Shaping a minibinder against a dienelactone hydrolase domain

A protein surface that mixes charged, polar and greasy groups asks several things of a partner at once. Its charges need company, its hydrogen-bonding groups need replacements for the water they lose, and its nonpolar patches need cover. This site on a dienelactone hydrolase domain-containing protein from Pseudomonadota is such a mixture, with arginines scattered among leucines, alanines and valine. All structures and binding outcomes here come from a structure prediction model, and none is measured in an experiment.

Target sequence: MIEQDVSVITRHGTMPAFTACPSEPGRYPAILFYMDAPGIREELRNMARRIARQGYFCVLPDMYYRLGQLRFDLPRRDDRMSAVIGAAMRHLDDDRVMDDTAGLLAFVDAQDRVRPGPVGAVGYCMSGRYVTVAATRFPHRFAGVGSLYGVGLVTEDEASPHRLVDRIRGEMYYGFAETDGAAPPETIAALQAALDAAGTRYVLDIHPGTRHGYGFAAGAAYETIAAEKSWDRLFDLWDRTLT

Starting minibinder, 94 residues: MSKKNKKEEESLKEYLKNKGVDFDFENIDLEGTNEEDIEKFERVAELLEEYYDAVEEGNPLPEGFSEEEKKIWLARVKDMKEFIEDAIEELKKL

Computed backbone of the complex, before any changes:
Amino acid sequence: MIEQDVSVITRHGTMPAFTACPSEPGRYPAILFYMDAPGIREELRNMARRIARQGYFCVLPDMYYRLGQLRFDLPRRDDRMSAVIGAAMRHLDDDRVMDDTAGLLAFVDAQDRVRPGPVGAVGYCMSGRYVTVAATRFPHRFAGVGSLYGVGLVTEDEASPHRLVDRIRGEMYYGFAETDGAAPPETIAALQAALDAAGTRYVLDIHPGTRHGYGFAAGAAYETIAAEKSWDRLFDLWDRTLT
Amino acid sequence: MSKKNKKEEESLKEYLKNKGVDFDFENIDLEGTNEEDIEKFERVAELLEEYYDAVEEGNPLPEGFSEEEKKIWLARVKDMKEFIEDAIEELKKL
């Protein structure tokens, strides 16, 4: 396994990222891994390593880089730490994340170990929105994109991702928790209706007995069956779209 | 992280410390009562505005920073201030 801490140039400066890829000689399809709200931590690096072990060049950027090197000690998470994490989430918006996505695409295009062509992506929580937006703004660059318990996928404004899914040219995976205040059943139904109307290729799961955050083993909402099914869905998606 | 990014962040940390505030964006400690932490964050937001103005007027970055690097750093200081203000808002809901 080749693992590196790298710098990704963006129009707003230098974004730190973790990369992982197989050691064997070759060019691997790229997967852009967009973090959840608590940000960069070892669990996310282990997930990037899991992606790399399946034959991908995985890039995990620190999306909070404008604010310095924000790190949260999640075993000590309380209501006040959650409040500060919430403030960090509010710093991000579509335009900031898409400017950084342009930097990520330029970065992977320059890597000798990356296969030229479209990339895959996965995003959790807040980043379930951002990977959907990325697929709408770079439609020829994203072939297989997974959104896990995404937030803000259906909103009242014109920038709502569900209004823009007709721009997507790749395939989407959407995984949702059965109980999630950020994605209630009417939200999921509206997203699904928009995807159907647009003719977008997608698979959508609602995982029984789950809450927001079911994908992270260190989290209180972790649910093993849903988490492992999510991995199966993501690897099937990337095998169909990138190999 | 670049050597210049580290110098800019150290400059800010030293500025805050010289004004009596021990605050580190890389390790945000919430060790006080909620009211105490809010008061600290309010002071940090005030000092970030003062630091922004000082840097804009030609005060004190280490040598070797271009006008473009200074502009990028000032944009980050503004983002940091907005983040702290948002954190105050969220803490007040508790």
């Amino acid at each position: 396994m080749i693992e590196q801490d790298v710098s990704v140039i963006t129009r707003h400066g230098t974004m730190p990222a973790f990369t992982a890829c197989p050691s064997e000689p070759g060019r691997y399809p790229a997967i852009l891994f967009y973090m959840d709200a608590p940000g960069i931590r070892e669990e996310l690096r282990n997930m990037a390593r899991r992606i790399a072990r399946q034959g991908y060049f995985c890039v995990l950027p620190d999306m909070y880089y404008r604010l310095g090197q924000l790190r949260f000690d999640l075993p000590r998470r309380d209501d006040r730490m959650s409040a500060v994490i919430g403030a960090a989430m509010r710093h991000l918006d579509d335009d900031r994340v898409m400017d950084d996505t342009a930097g990520l695409l330029a970065f992977v295009d320059a890597q000798d170990r990356v296969r030229p062509g479209p990339v895959g992506a996965v995003g959790y929580c807040m980043s379930g929105r951002y990977v959907t937006v990325a697929a709408t703004r770079f439609p020829h660059r994203f072939a297989g994109v997974g959104s896990l318990y995404g937030v803000g996928l259906v909103t009242e404004d014109e920038a709502s991702p569900h209004r823009l899914v007709d721009r997507i040219r790749g395939e989407m995976y959407y995984g949702f928790a059965e109980t999630d205040g950020a994605a209630p059943p009417e939200t999921i139904a509206a997203l699904q209706a928009a995807l159907d109307a647009a003719g977008t290729r997608y698979v959508l799961d609602i995982h029984p007995g789950t809450r927001h955050g079911y994908g992270f083993a260190a989290g209180a909402a972790y649910e093993t069956i849903a988490a492992e099914k999510s991995w199966d869905r993501l690897f099937d998606l990337w095998d169909r779209t990138l190999t | 992280m670049s050597k210049k990014n580290k110098k800019e962040e150290e400059s800010l940390k030293e500025y805050l410390k010289n004004k009596g505030v021990d605050f580190d964006f890389e390790n945000i400690d919430l060790e006080g009562t909620n009211e105490e932490d809010i008061e600290k964050f309010e002071r940090v937001a005030e000092l970030l505005e003062e630091y922004y103005d000082a840097v804009e007027e030609g005060n004190p970055l280490p040598e070797g920073f271009s006008e473009e690097e200074k502009k990028i750093w000032l944009a980050r200081v503004k983002d940091m201030k907005e983040f702290i203000e948002d954190a105050i808002e969220e803490l007040k809901k508790l």

In the starting model, the binder's third helix sets Phe83 against target Leu67, Leu70, Val84, Ala87 and Ala88, while its acidic residues pair with target Arg90 and Arg96. A binder loop around Leu30 rests on target Arg80. Each variant is built on the best design so far and compared with it.

The first variant combines E31S in the loop with M80R in the third helix, and the modelled interaction gets stronger. Binder Glu31 has no steady partner, whereas serine hydrogen bonds to the backbone of target Asp73. The new arginine keeps methionine's contact with target Leu67 and also bonds to the backbone of Arg66. The loop shifts too, pairing its backbone with target Gln69 and letting binder Asn27 bond to target Arg71. Either swap could be responsible, and both are carried forward.

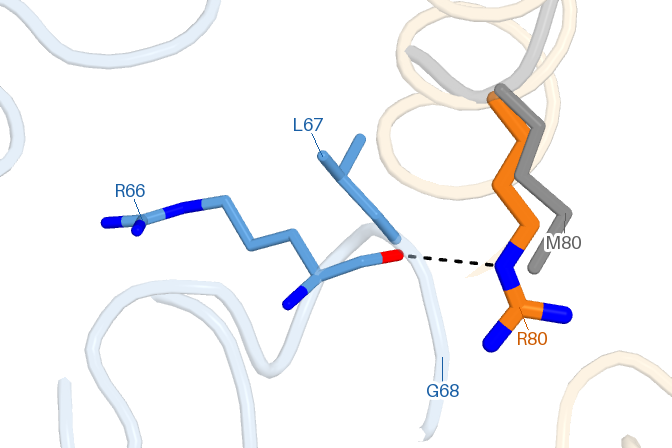
M80R beside target Arg66, Leu67 and Gly68, with the old side chain gray, the new one orange and target residues blue. Each close-up shows one of several predicted models, with close polar atoms joined by dashes; the discussion ignores those that don't recur across predictions.

With L30K and E90S, predicted binding stays about level, so neither is kept. Lysine gives up leucine's packing against target Phe72 and Val84 and its backbone bond to Arg71. In the third helix, serine replaces a salt bridge to target Arg90 with a hydrogen bond. The contacts do not explain why these losses cost so little.

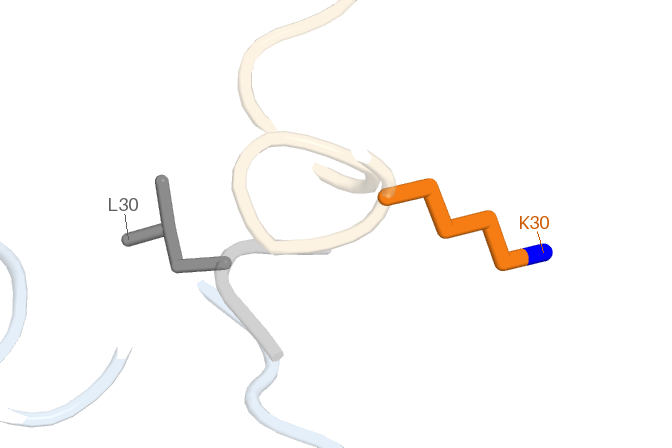
L30K, with the old binder laid onto the new pose and no target residue near enough to draw.

The loop swaps F25I and I28W are predicted to destabilize the complex and are dropped. Both positions lose their backbone hydrogen bonds to target Gln69, and tryptophan only grazes target Leu70 and Arg71, which isoleucine engages. Side chains can influence where a backbone lies, so the new shapes may pull the loop out of alignment.

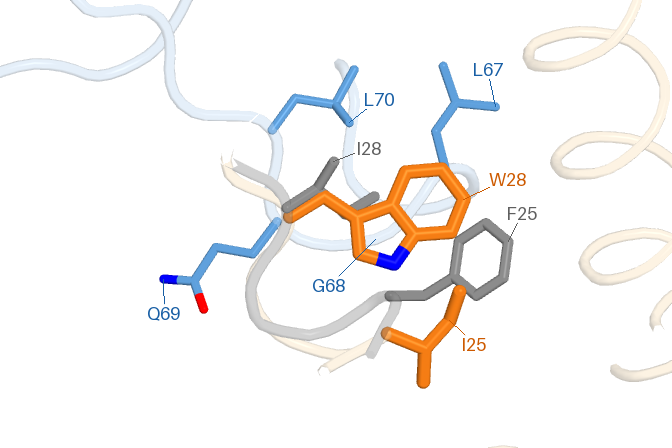
I28W and F25I near target Leu67, Gly68, Gln69 and Leu70.

A variant carrying E26R and R76K scores far below the best design so far. It cannot be placed reliably on the target, leaving only the old contacts as clues. Binder Glu26 merely brushes target Gly68 and Gln69, but binder Arg76, in the third helix, bonds to the backbone of target His12 and lies against Tyr65 and Arg66. Lysine may lack the reach and flat tip for that job, or a new loop arginine may be repelled by this arginine-rich surface.

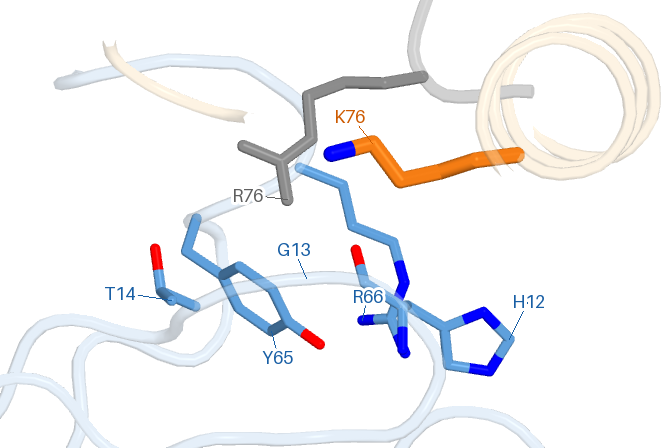
R76K laid onto the earlier design's pose, near target His12, Tyr65 and Arg66.

Pairing I28P with L30M leaves the modelled interaction essentially unchanged, and the pair is set aside. Proline, which has no backbone NH to donate, touches target Gln69 without isoleucine's hydrogen bonds. Methionine lies against target Leu70 and Phe72 but loses leucine's backbone bond to Arg71. The new packing may offset the lost bonds.

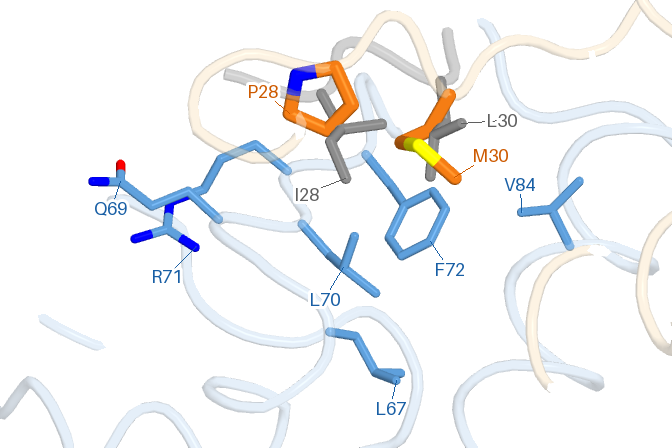
L30M and I28P with target Gln69, Leu70, Arg71, Phe72 and Val84.

R76D together with L91H is predicted to destabilize the complex severely, and no trustworthy pose emerges. Aspartate shortens the side chain that reaches target His12 and reverses its charge, while histidine puts a polar ring where binder Leu91 covers target Arg80 and Val84. This second large loss on replacing binder Arg76 suggests that it matters, although another swap accompanies it each time.

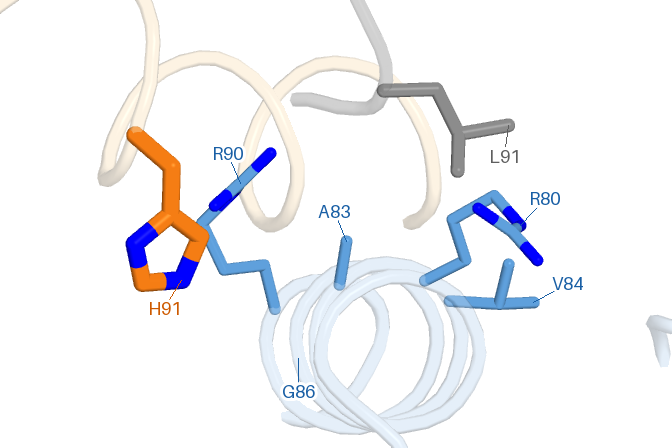
L91H laid onto the earlier design's pose, near target Arg80, Ala83 and Val84.

The helix swaps R80M and D86N score alongside the best design so far and are not adopted. Methionine still meets target Leu67 but cannot bond to the Arg66 backbone, and asparagine turns a salt bridge with target Arg90 into a hydrogen bond. Arginine at binder position 80 thus seems dispensable, hinting that Ser31 contributes to the earlier gain.

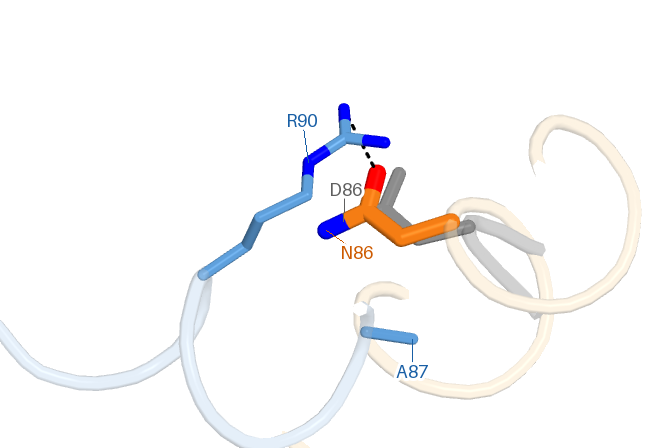
D86N beside target Ala87 and Arg90.

When N5E in the first helix joins L30F, the modelled interaction gets stronger. Glutamate retains asparagine's hydrogen bond to target Thr14 and adds packing and a bond to that residue's backbone. Phenylalanine keeps leucine's target partners, Arg71 through the backbone and Phe72 and Val84 through the side chain, and its broader ring may fill that nonpolar patch better. Their shares of the gain are unknown, and both enter the best design so far.

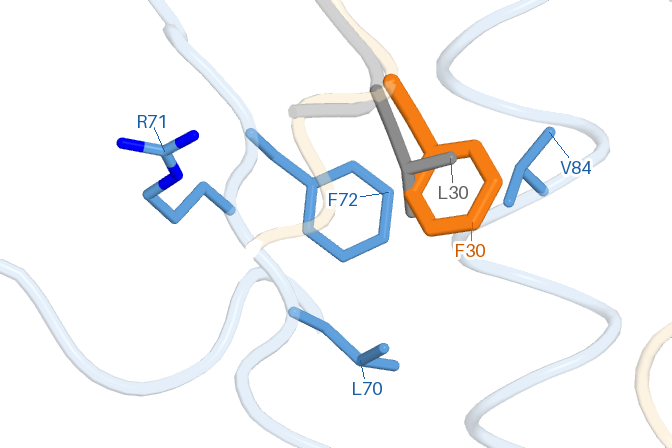
L30F among target Leu70, Arg71, Phe72 and Val84.

N27Q with F30V scores below this updated design. The longer glutamine loses asparagine's hydrogen bond to target Arg71, and valine leaves the Phe72 patch for target Arg80. The loop's backbone pairing with target Gln69 and Arg71 comes undone, and fresh contacts with target Arg80, including a salt bridge from binder Asp37, apparently do not compensate.

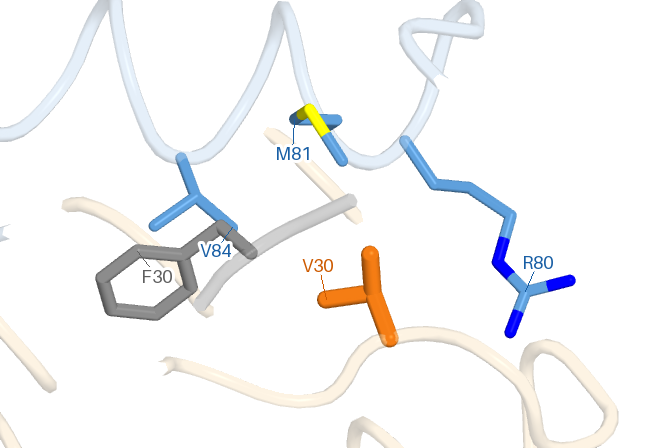
F30V near target Arg80, Met81 and Val84, with the old binder laid onto the new pose.

Next come E9L and S31E, and the modelled interaction gets weaker. Binder position 9, in the first helix, has no lasting target contact in either form. Restoring Glu31 removes the bond to the target Asp73 backbone, and the loop again slips from target Gln69 toward Arg80. A small hydroxyl probably suits this spot better than a carboxylate next to aspartate, though an indirect effect of E9L remains possible. Both swaps are dropped.

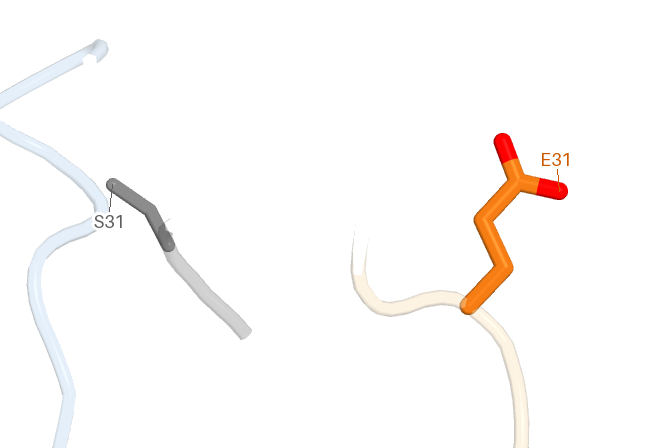
S31E, with the old binder laid onto the new pose and no target residue within drawing range.

D29N plus E90F makes no clear difference to predicted binding and is not retained. Binder position 29 skims target Arg71 either way. Phenylalanine forfeits the salt bridge to target Arg90 but spreads over Ala83, Gly86, Ala87 and Arg90 on that helix, plausibly an even trade of charge pairing for surface coverage.

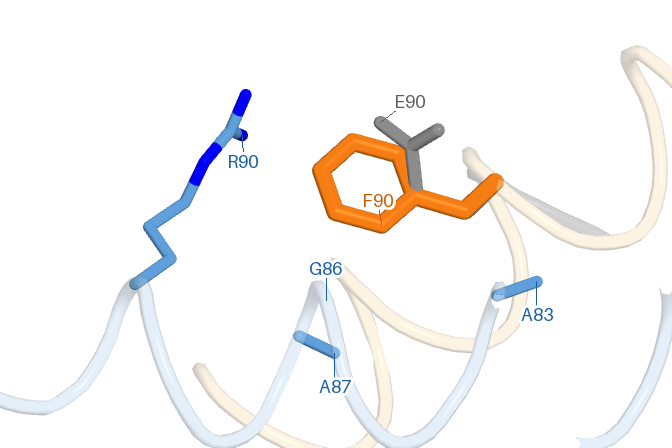
E90F against target Ala83, Gly86, Ala87 and Arg90.

The variant with E26Q and E35D also scores about the same and is left behind. Glutamine stays at the fringe of target Gly68 and Gln69. In the binder's second helix, aspartate gains a salt bridge to target Arg80 that glutamate lacks. Such bridges often add little when water competes for both charges, which may be the case here.

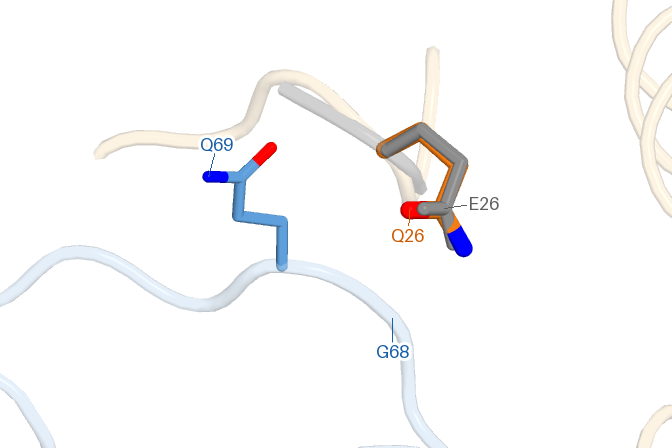
E26Q near target Gly68 and Gln69.

Swapping in E5N and I28M leaves predicted stability about where it is, so the design stays as before. Asparagine loses glutamate's hydrogen bonds to target Thr14. Methionine keeps the backbone bond to target Gln69, loses the one to Arg71 and leans on Gly68 and Leu70. Either that packing compensates, or the Thr14 bonds are worth little.

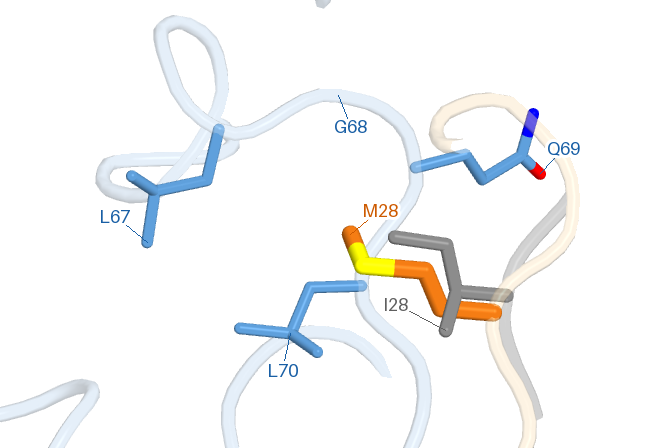
I28M beside target Leu67, Gly68, Gln69 and Leu70.

A87M and E89D, both in the third helix, have no appreciable effect on the modelled interaction and are not kept. Methionine reaches target Val84, which the small alanine does not. The shorter aspartate loses glutamate's salt bridge to target Arg90, and binder Glu90 loses its bridge too. The gain and the losses may cancel.

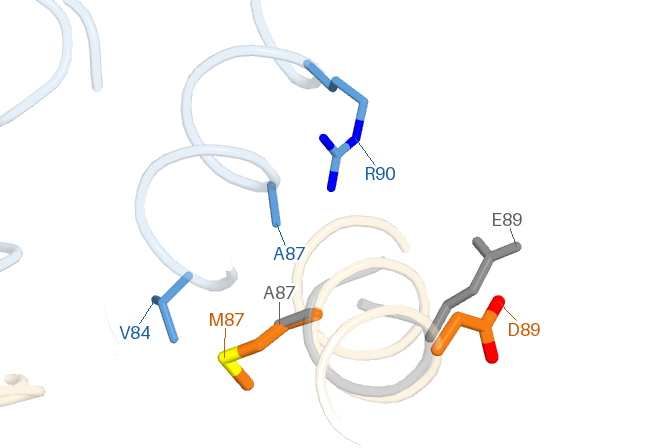
A87M and E89D with target Val84, Ala87 and Arg90.

In the same helix, I72T with A87Y roughly ties the best design so far in predicted binding and does not replace it. Threonine touches target His12 as isoleucine does, and tyrosine extends over target Ala83 and Val84. Binder Ile28 loses its backbone pairing as the loop moves toward target Arg80, a cost that the added packing may cover.

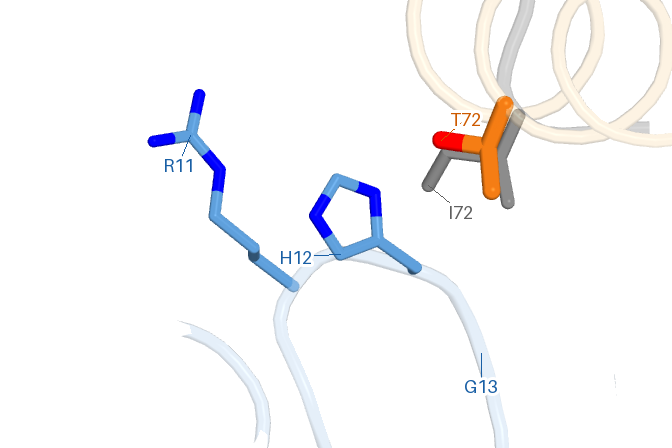
I72T near target Arg11, His12 and Gly13.

Predicted binding also holds steady with D29T and I72V, and neither is carried forward. Threonine, like aspartate, hardly meets target Arg71, and valine preserves the contact with target His12. Binder Asn27 and Ser31 lose their hydrogen bonds, perhaps balanced by binder Phe30, which gains packing on target Leu70 and a backbone bond to Asp73.

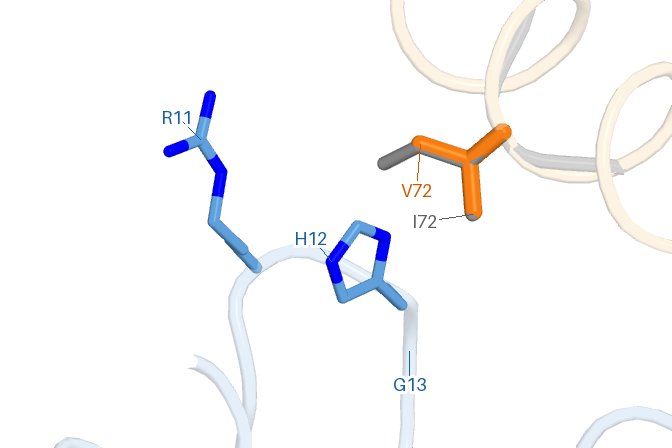
I72V beside target Arg11, His12 and Gly13.

Combining F30Y with R80H makes the modelled interaction much weaker. Tyrosine keeps phenylalanine's contacts and adds target Leu70, while histidine stays on target Leu67 and bonds to its backbone instead of that of Arg66. Binder Arg76 switches its hydrogen bond from target His12 to Tyr65, and binder Glu90 lets go of target Arg90. Similar shifts cost less in other variants, so the contacts do not explain so large a drop. A partly buried hydroxyl or a poorly fitting histidine could contribute.

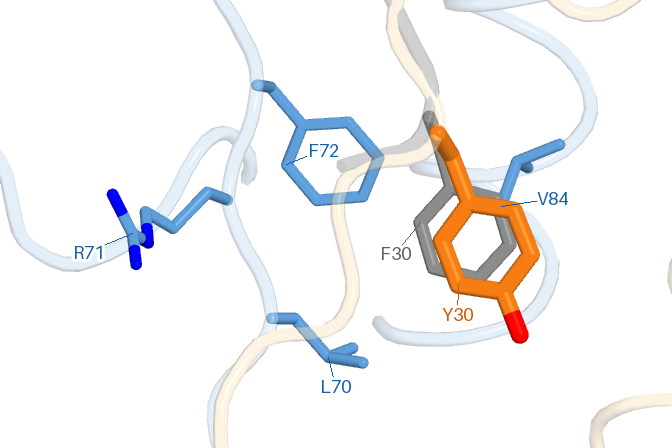
F30Y among target Leu70, Arg71, Phe72 and Val84.

The best design overall carries N5E, L30F, E31S and M80R. It scores above the starting design in predicted binding, and its interface is modelled with confidence.

Final sequence: MSKKEKKEEESLKEYLKNKGVDFDFENIDFSGTNEEDIEKFERVAELLEEYYDAVEEGNPLPEGFSEEEKKIWLARVKDRKEFIEDAIEELKKL

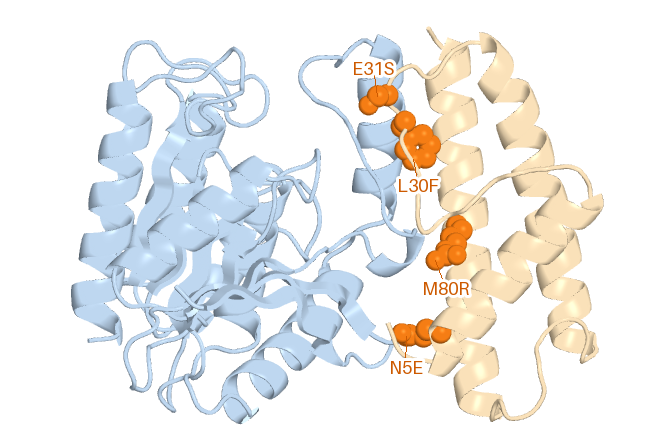
The final complex, with the target pale blue, the binder pale orange and the side chains changed by N5E, L30F, E31S and M80R as orange spheres.

The predictions favor a binder that holds this target with a loop and a helix together. In the loop, binder Phe25, Ile28 and Phe30 pair their backbones with the target stretch from Gln69 to Arg71. The preferred arrangement has a nonpolar ring at position 30 against target Phe72 and Val84, a short amide at 27 for Arg71, and a small hydroxyl at 31 for the Asp73 backbone.

On the helix, the predictions favor keeping binder Arg76 within reach of target His12. Nonpolar Phe83 and Leu91 of the binder cover the area around target Val84, and acids at binder positions 79, 86, 89 and 90 face target Arg96 and Arg90, although positions 79 and 83 are untested. Individual salt bridges to target Arg90 appear replaceable, binder position 80 accepts arginine or methionine, and positions 29, 72 and 87 tolerate variety.

Because every swap comes paired with another, the warnings are inferences. The predictions argue most strongly against replacing binder Arg76 or combining Tyr30 with His80, and they also disfavor loop changes that undo the backbone pairing without adding useful packing in return.